The DUF1652 domain-containing protein from Pseudomonas poses a problem of mixed chemistry. Its site combines a helix crowded with acidic and basic side chains and a neighbouring strand that offers hydrophobic surface and backbone groups. A binder has to accommodate opposite charges lying close together without burying polar groups unpartnered.

Target sequence: MISLLELRHIIETAFLPTQCVCTIDADNRLMVQLINPVTQVEELTVAGIDPVDLSSSRAIAKFVVEIKEEARLRRDASVRSYRRG

Starting antibody Fv: VH: QVQLVQSGAEVKKPGASVKVSCKASGYTFSNSYVNWMRQAPGQGLEWMGWIKEDNGETTYADKFQGRVTFTLDTSISTAYMELSRLRSDDTAVYYCARQSRIFSDLAYWGQGTLVTVSS VL: DVVMTQSPLSLPVTLGQPASISCRSSQSLVDSYGLSFLHWYLQKPGQSPQLLIYLASYRQSGVPDRFSGSGSGTDFTLKISRVEAEDVGVYYCMQSKQYPLTFGQGTKLEIK

Numbering is sequential along each chain. Antibody residues carry a VH or VL label, and all others belong to the target. All structures and binding outcomes here are computational estimates, and none has been measured. Each round mutates the parent sequence, the best design so far, which is replaced only when a variant ranks higher.

## Round 1: VL Asp31

For VL p.Asp31Asn, the predicted effect is negative. This CDR-L1 aspartate has no steady target contact, and the variant cannot be placed reliably, so contacts do not explain the decline.

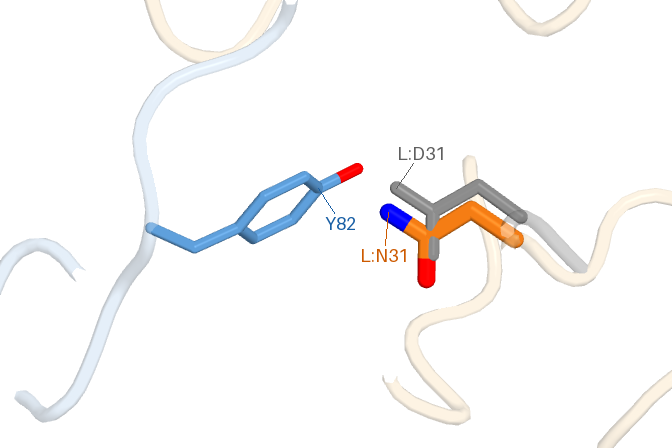
VL p.Asp31Asn is laid onto the parent pose near target Tyr82, with the old side chain gray, the new one orange and the target blue. Throughout, dashed lines are the polar contacts of just the one model drawn; the description keeps to bonds found in a majority of the models.

## Round 2: VH Phe103 and VL Ser61

VH p.Phe103Val / VL p.Ser61Asn leaves predicted binding about the same. VH Phe103 rests against target Leu44, Glu70 and Arg74, whereas the smaller valine only grazes Arg74. VL Asn61 adds a hydrogen bond to the Glu43 backbone, and the pose shifts. Gains may offset losses, and the parent sequence stays.

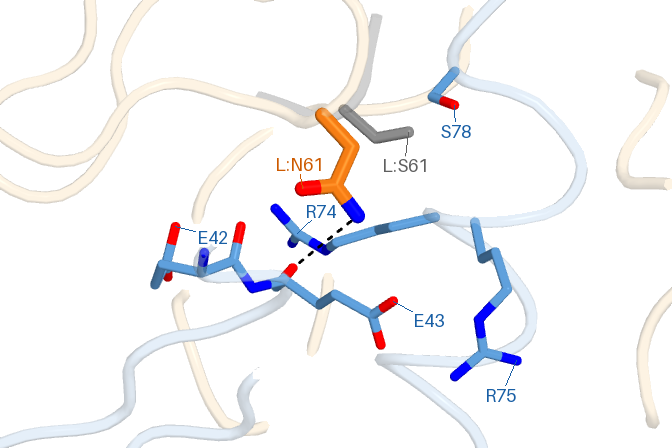
VL p.Ser61Asn is shown with the parent laid onto the new pose, near target Glu42, Glu43, Arg74, Arg75 and Ser78.

## Round 3: VL Gln98

The predicted effect of VL p.Gln98Asp is neutral, and it is not kept. The CDR-L3 glutamine makes no lasting target contact, and the variant's pose is too uncertain to interpret.

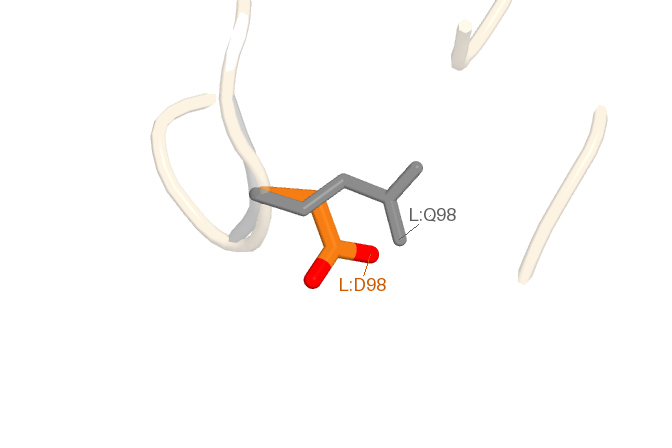
VL p.Gln98Asp is laid onto the parent pose, with no target residue close enough to draw.

## Round 4: VL Leu35 and Lys97

The variant VL p.Leu35Glu / VL p.Lys97Leu is predicted to bind worse. Neither original residue consistently touches the target, and no dependable pose emerges. Both mutations make VL more negative, but the cause remains unresolved.

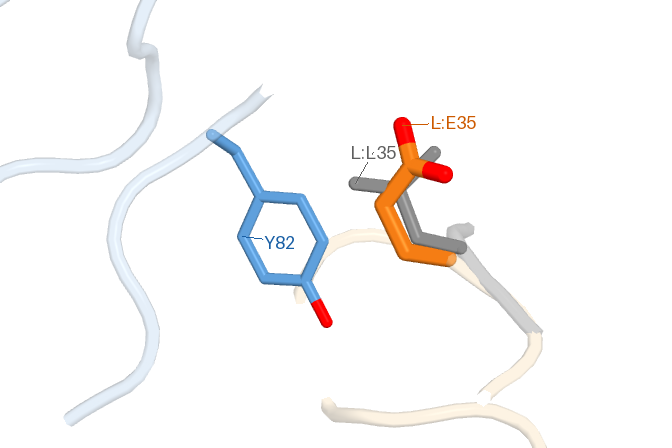
VL p.Leu35Glu is laid onto the parent pose near target Tyr82.

## Round 5: VH Arg101 and VL Tyr58

VH p.Arg101Ile / VL p.Tyr58Gly has a negative predicted effect. VH Arg101, in CDR-H3, forms a salt bridge with target Glu66 while lying near the like-charged Lys62. Isoleucine cannot form that bridge. VL Tyr58 has no steady contact, though glycine could loosen its loop. Without a trustworthy pose, neither mutation can be singled out.

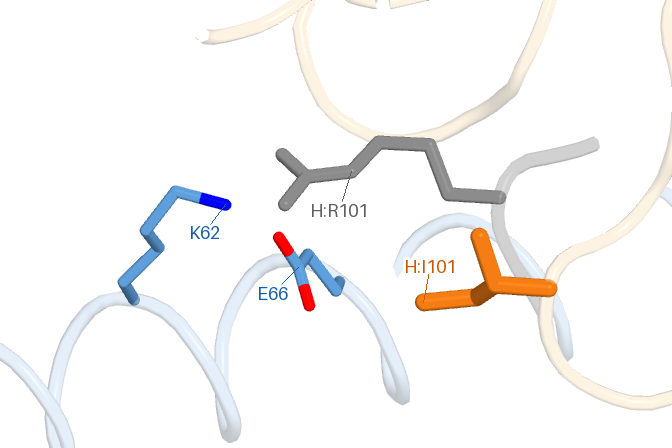
VH p.Arg101Ile is shown with target Lys62 and Glu66.

## Round 6: VL Tyr33

With VL p.Tyr33Asn, the antibody is predicted to bind better, and this becomes the parent sequence. The CDR-L1 tyrosine lies against target Arg29 and Gly48. Asparagine hydrogen-bonds to Arg29 and the Gly48 backbone, suggesting that a compact amide suits these polar groups better than a bulky ring. The pose also shifts, trading CDR-H1 backbone bonds to the helix for VL framework contacts with Tyr82, so the benefit may not be wholly local.

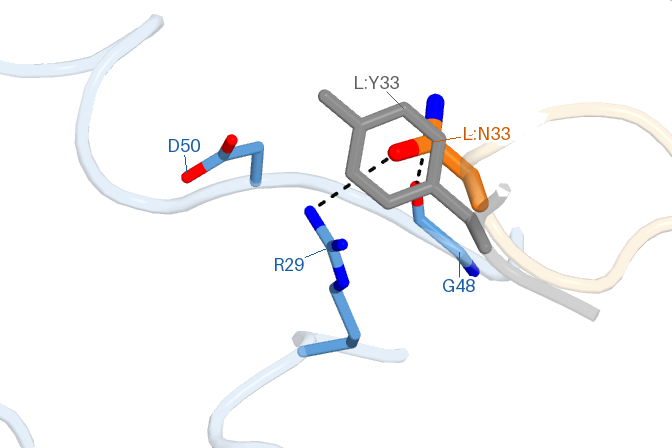
VL p.Tyr33Asn is shown with the parent laid onto the new pose, near target Arg29, Gly48 and Asp50.

## Round 7: VH Arg98

Predicted binding worsens with VH p.Arg98Ile. The arginine pairs with Glu70 on the target helix, which an uncharged isoleucine cannot do. Losing that salt bridge is a plausible cause, although the variant's placement is uncertain.

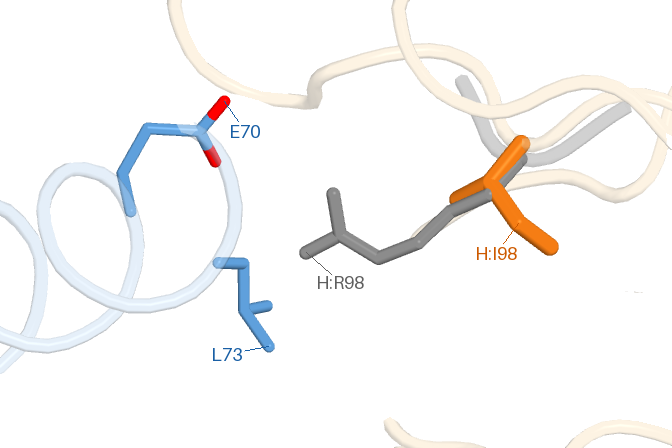
VH p.Arg98Ile is shown with target Glu70 and Leu73.

## Round 8: VH Ser30 and Arg101

VH p.Ser30Thr / VH p.Arg101Ser is predicted to bind about as well as the parent sequence, which stays. VH position 30 has no steady contact in either form, and VH Ser101 gives up the Glu66 salt bridge. That bridge appears dispensable, perhaps because nearby Lys62 offsets its value.

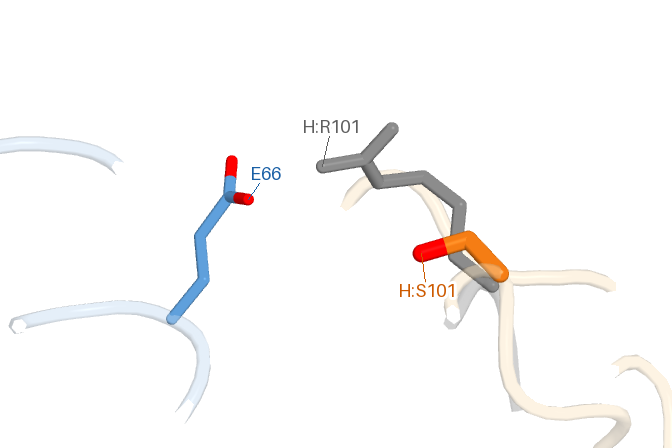
VH p.Arg101Ser is shown with target Glu66.

## Round 9: VL Phe37

VL p.Phe37Tyr has a positive predicted effect and is carried forward. Neither ring steadily engages the target, so direct contacts do not explain the gain. Elsewhere, VL Gln60 settles against Arg74, while VL Asn33 loses its bond to Arg29, which is evidently not essential.

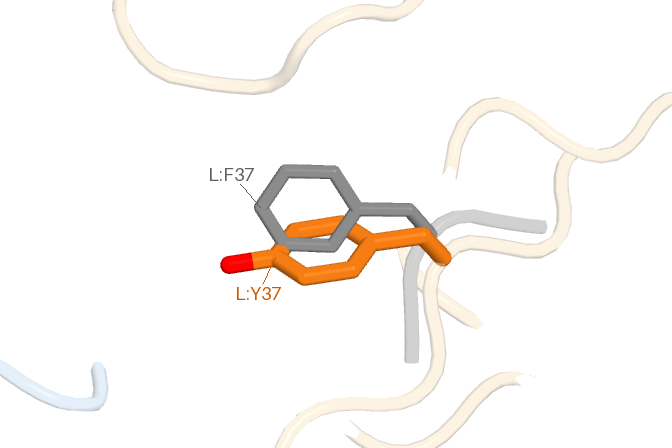
VL p.Phe37Tyr is shown with no target residue close enough to draw.

## Round 10: VL Asn33

The VL p.Asn33Pro variant is predicted to bind far worse. Asparagine sits against target Gly48, whereas proline merely brushes Asp27. Proline restricts the backbone and cannot donate hydrogen bonds, so it probably disturbs how CDR-L1 meets the target.

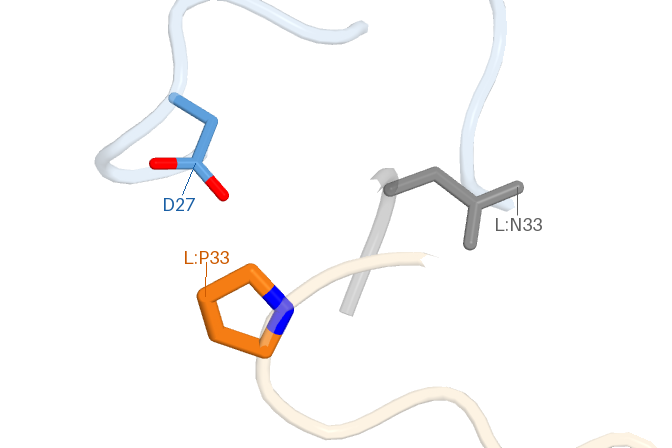
VL p.Asn33Pro is shown with the parent laid onto the new pose, near target Asp27.

## Round 11: VH Arg101 and Phe103

For VH p.Arg101Leu / VH p.Phe103Val, the predicted effect is negative. Leucine loses the Glu66 bridge. The phenylalanine spans target Leu44, Thr45, Val46, Glu70 and Arg74, while valine reaches only Arg74. Similar losses are tolerated in rounds 2 and 8, so the cost may come from combining them or from the changed parent sequence.

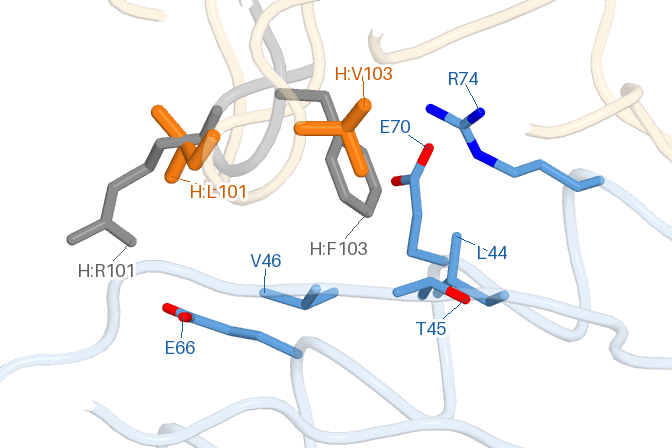
VH p.Arg101Leu / VH p.Phe103Val is shown with target Leu44, Thr45, Val46, Glu66, Glu70 and Arg74.

## Round 12: VH Tyr108 and VL Leu35

VH p.Tyr108Asp / VL p.Leu35Val is predicted to bind better, and both mutations join the parent sequence. Yet both positions lose contact. VH Tyr108 hydrogen-bonds to the backbone of target Leu73 and Arg74, while aspartate scarcely reaches Ala77. VL Val35 touches Ala47 and Gly48 more lightly than leucine does. The smaller residues may let neighbours resettle, as VH Ser100 gains a hydrogen bond to Arg74, but their contributions cannot be separated.

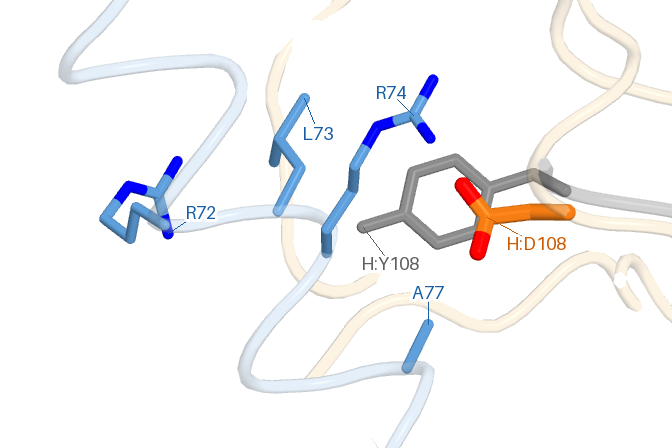
VH p.Tyr108Asp is shown with target Arg72, Leu73, Arg74 and Ala77.

## Round 13: VH Asp105 and VL Ser61

The predicted effect of VH p.Asp105Gln / VL p.Ser61Lys is strongly negative. Glutamine forfeits the aspartate's salt bridge with target Arg74. Lysine exchanges the serine's hydrogen bonds to Ser78 for a bridge to Glu43, but also lies against the positive Arg75. Leaving Arg74 without this acidic partner may be costly, though either mutation could be responsible.

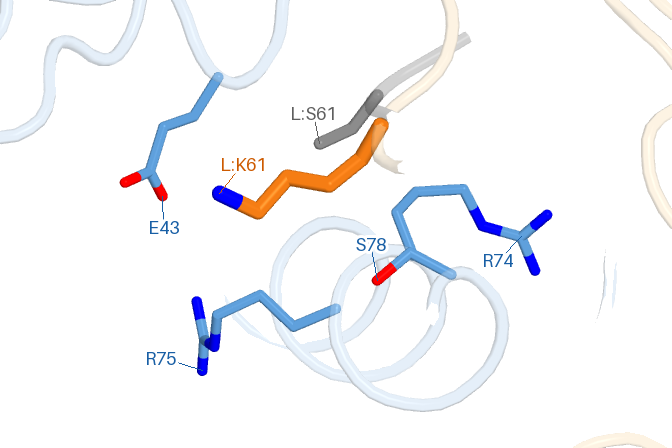
VL p.Ser61Lys is shown with target Glu43, Arg74, Arg75 and Ser78.

## Round 14: VH Phe103 and VL Tyr58

With VH p.Phe103Gln / VL p.Tyr58Lys, the predicted effect is positive, and both are kept. Glutamine sheds much of the ring's packing but stays against target Arg74 and hydrogen-bonds to the Thr45 backbone, which a valine side chain cannot do. VL Tyr58 touches Thr45 and Ala47; lysine keeps the Thr45 contact and adds a salt bridge with Glu42. Together, these polar pairings appear to outweigh the lost aromatic surface.

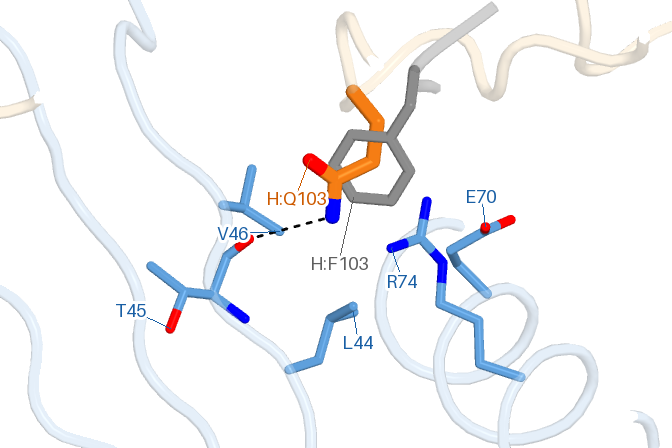
VH p.Phe103Gln is shown with target Leu44, Thr45, Val46, Glu70 and Arg74.

## Round 15: VH Gly26

VH p.Gly26Ile is predicted to bind worse. Glycine skims target Arg72 and Leu73, while isoleucine finds no steady partner, and VH Val2 loses its Leu73 contact. Despite new hydrogen bonds elsewhere, a branched residue may fit this part of CDR-H1 poorly.

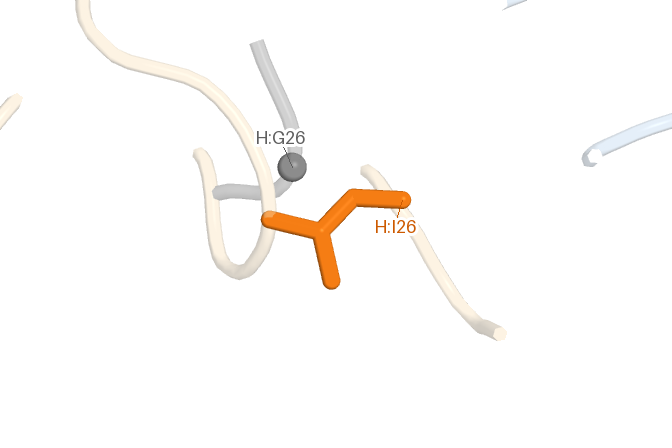
VH p.Gly26Ile is shown with no target residue close enough to draw.

## Round 16: VH Arg98

VH p.Arg98Met has a strongly negative predicted effect. Methionine removes a positive charge near target Arg74, but loses the Glu70 salt bridge and makes no stable contact. Taken with round 7, this suggests that hydrophobic bulk cannot replace the arginine's charge.

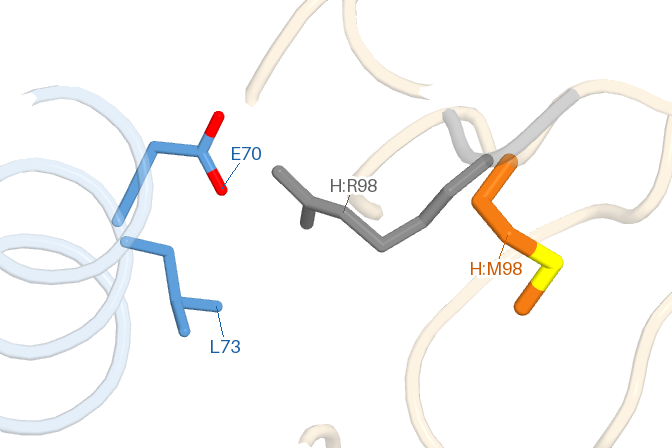
VH p.Arg98Met is shown with target Glu70 and Leu73.

## What the target favors

The best design comes from round 14 and is predicted to bind far better than the start, with a confidently modelled interface. It carries VH p.Phe103Gln / VH p.Tyr108Asp / VL p.Tyr33Asn / VL p.Leu35Val / VL p.Phe37Tyr / VL p.Tyr58Lys.

Final sequence: VH: QVQLVQSGAEVKKPGASVKVSCKASGYTFSNSYVNWMRQAPGQGLEWMGWIKEDNGETTYADKFQGRVTFTLDTSISTAYMELSRLRSDDTAVYYCARQSRIQSDLADWGQGTLVTVSS VL: DVVMTQSPLSLPVTLGQPASISCRSSQSLVDSNGVSYLHWYLQKPGQSPQLLIYLASKRQSGVPDRFSGSGSGTDFTLKISRVEAEDVGVYYCMQSKQYPLTFGQGTKLEIK

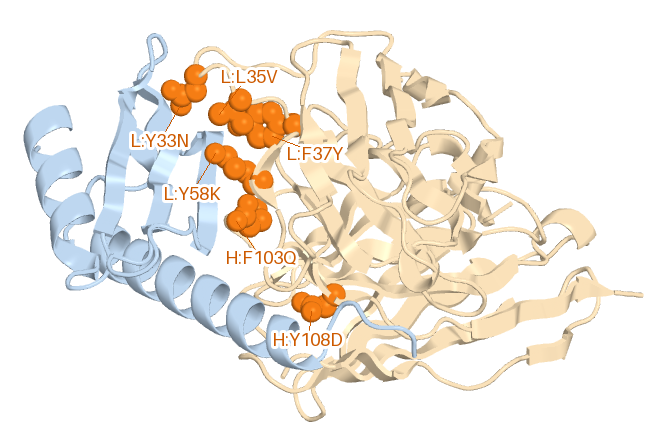
The final complex is shown with the target pale blue, the binder pale orange and side chains that differ from the start as orange spheres.

Along the helix, the predictions favor matched charges: VH Arg98 for target Glu70 and, less certainly, VH Asp105 for Arg74. Hydrophobic VH Ile102 sits against Val46, Phe63 and Ile67, while the VL framework surrounds Tyr82.

Along the strands, they favor polar partners. In the final model, VL Asn33 hydrogen-bonds to Asp25 and VL Tyr37 to the Gly48 backbone. VH Gln103 and VL Lys58, facing Thr45 and Glu42, are supported as a pair, as are the smaller VH Asp108 and VL Val35.

The predictions argue against hydrophobic replacements for VH Arg98, proline at VL 33, isoleucine at VH 26 and asparagine at VL 31. VH 101 tolerates serine, whereas hydrophobic residues there appear only in unfavorable combinations.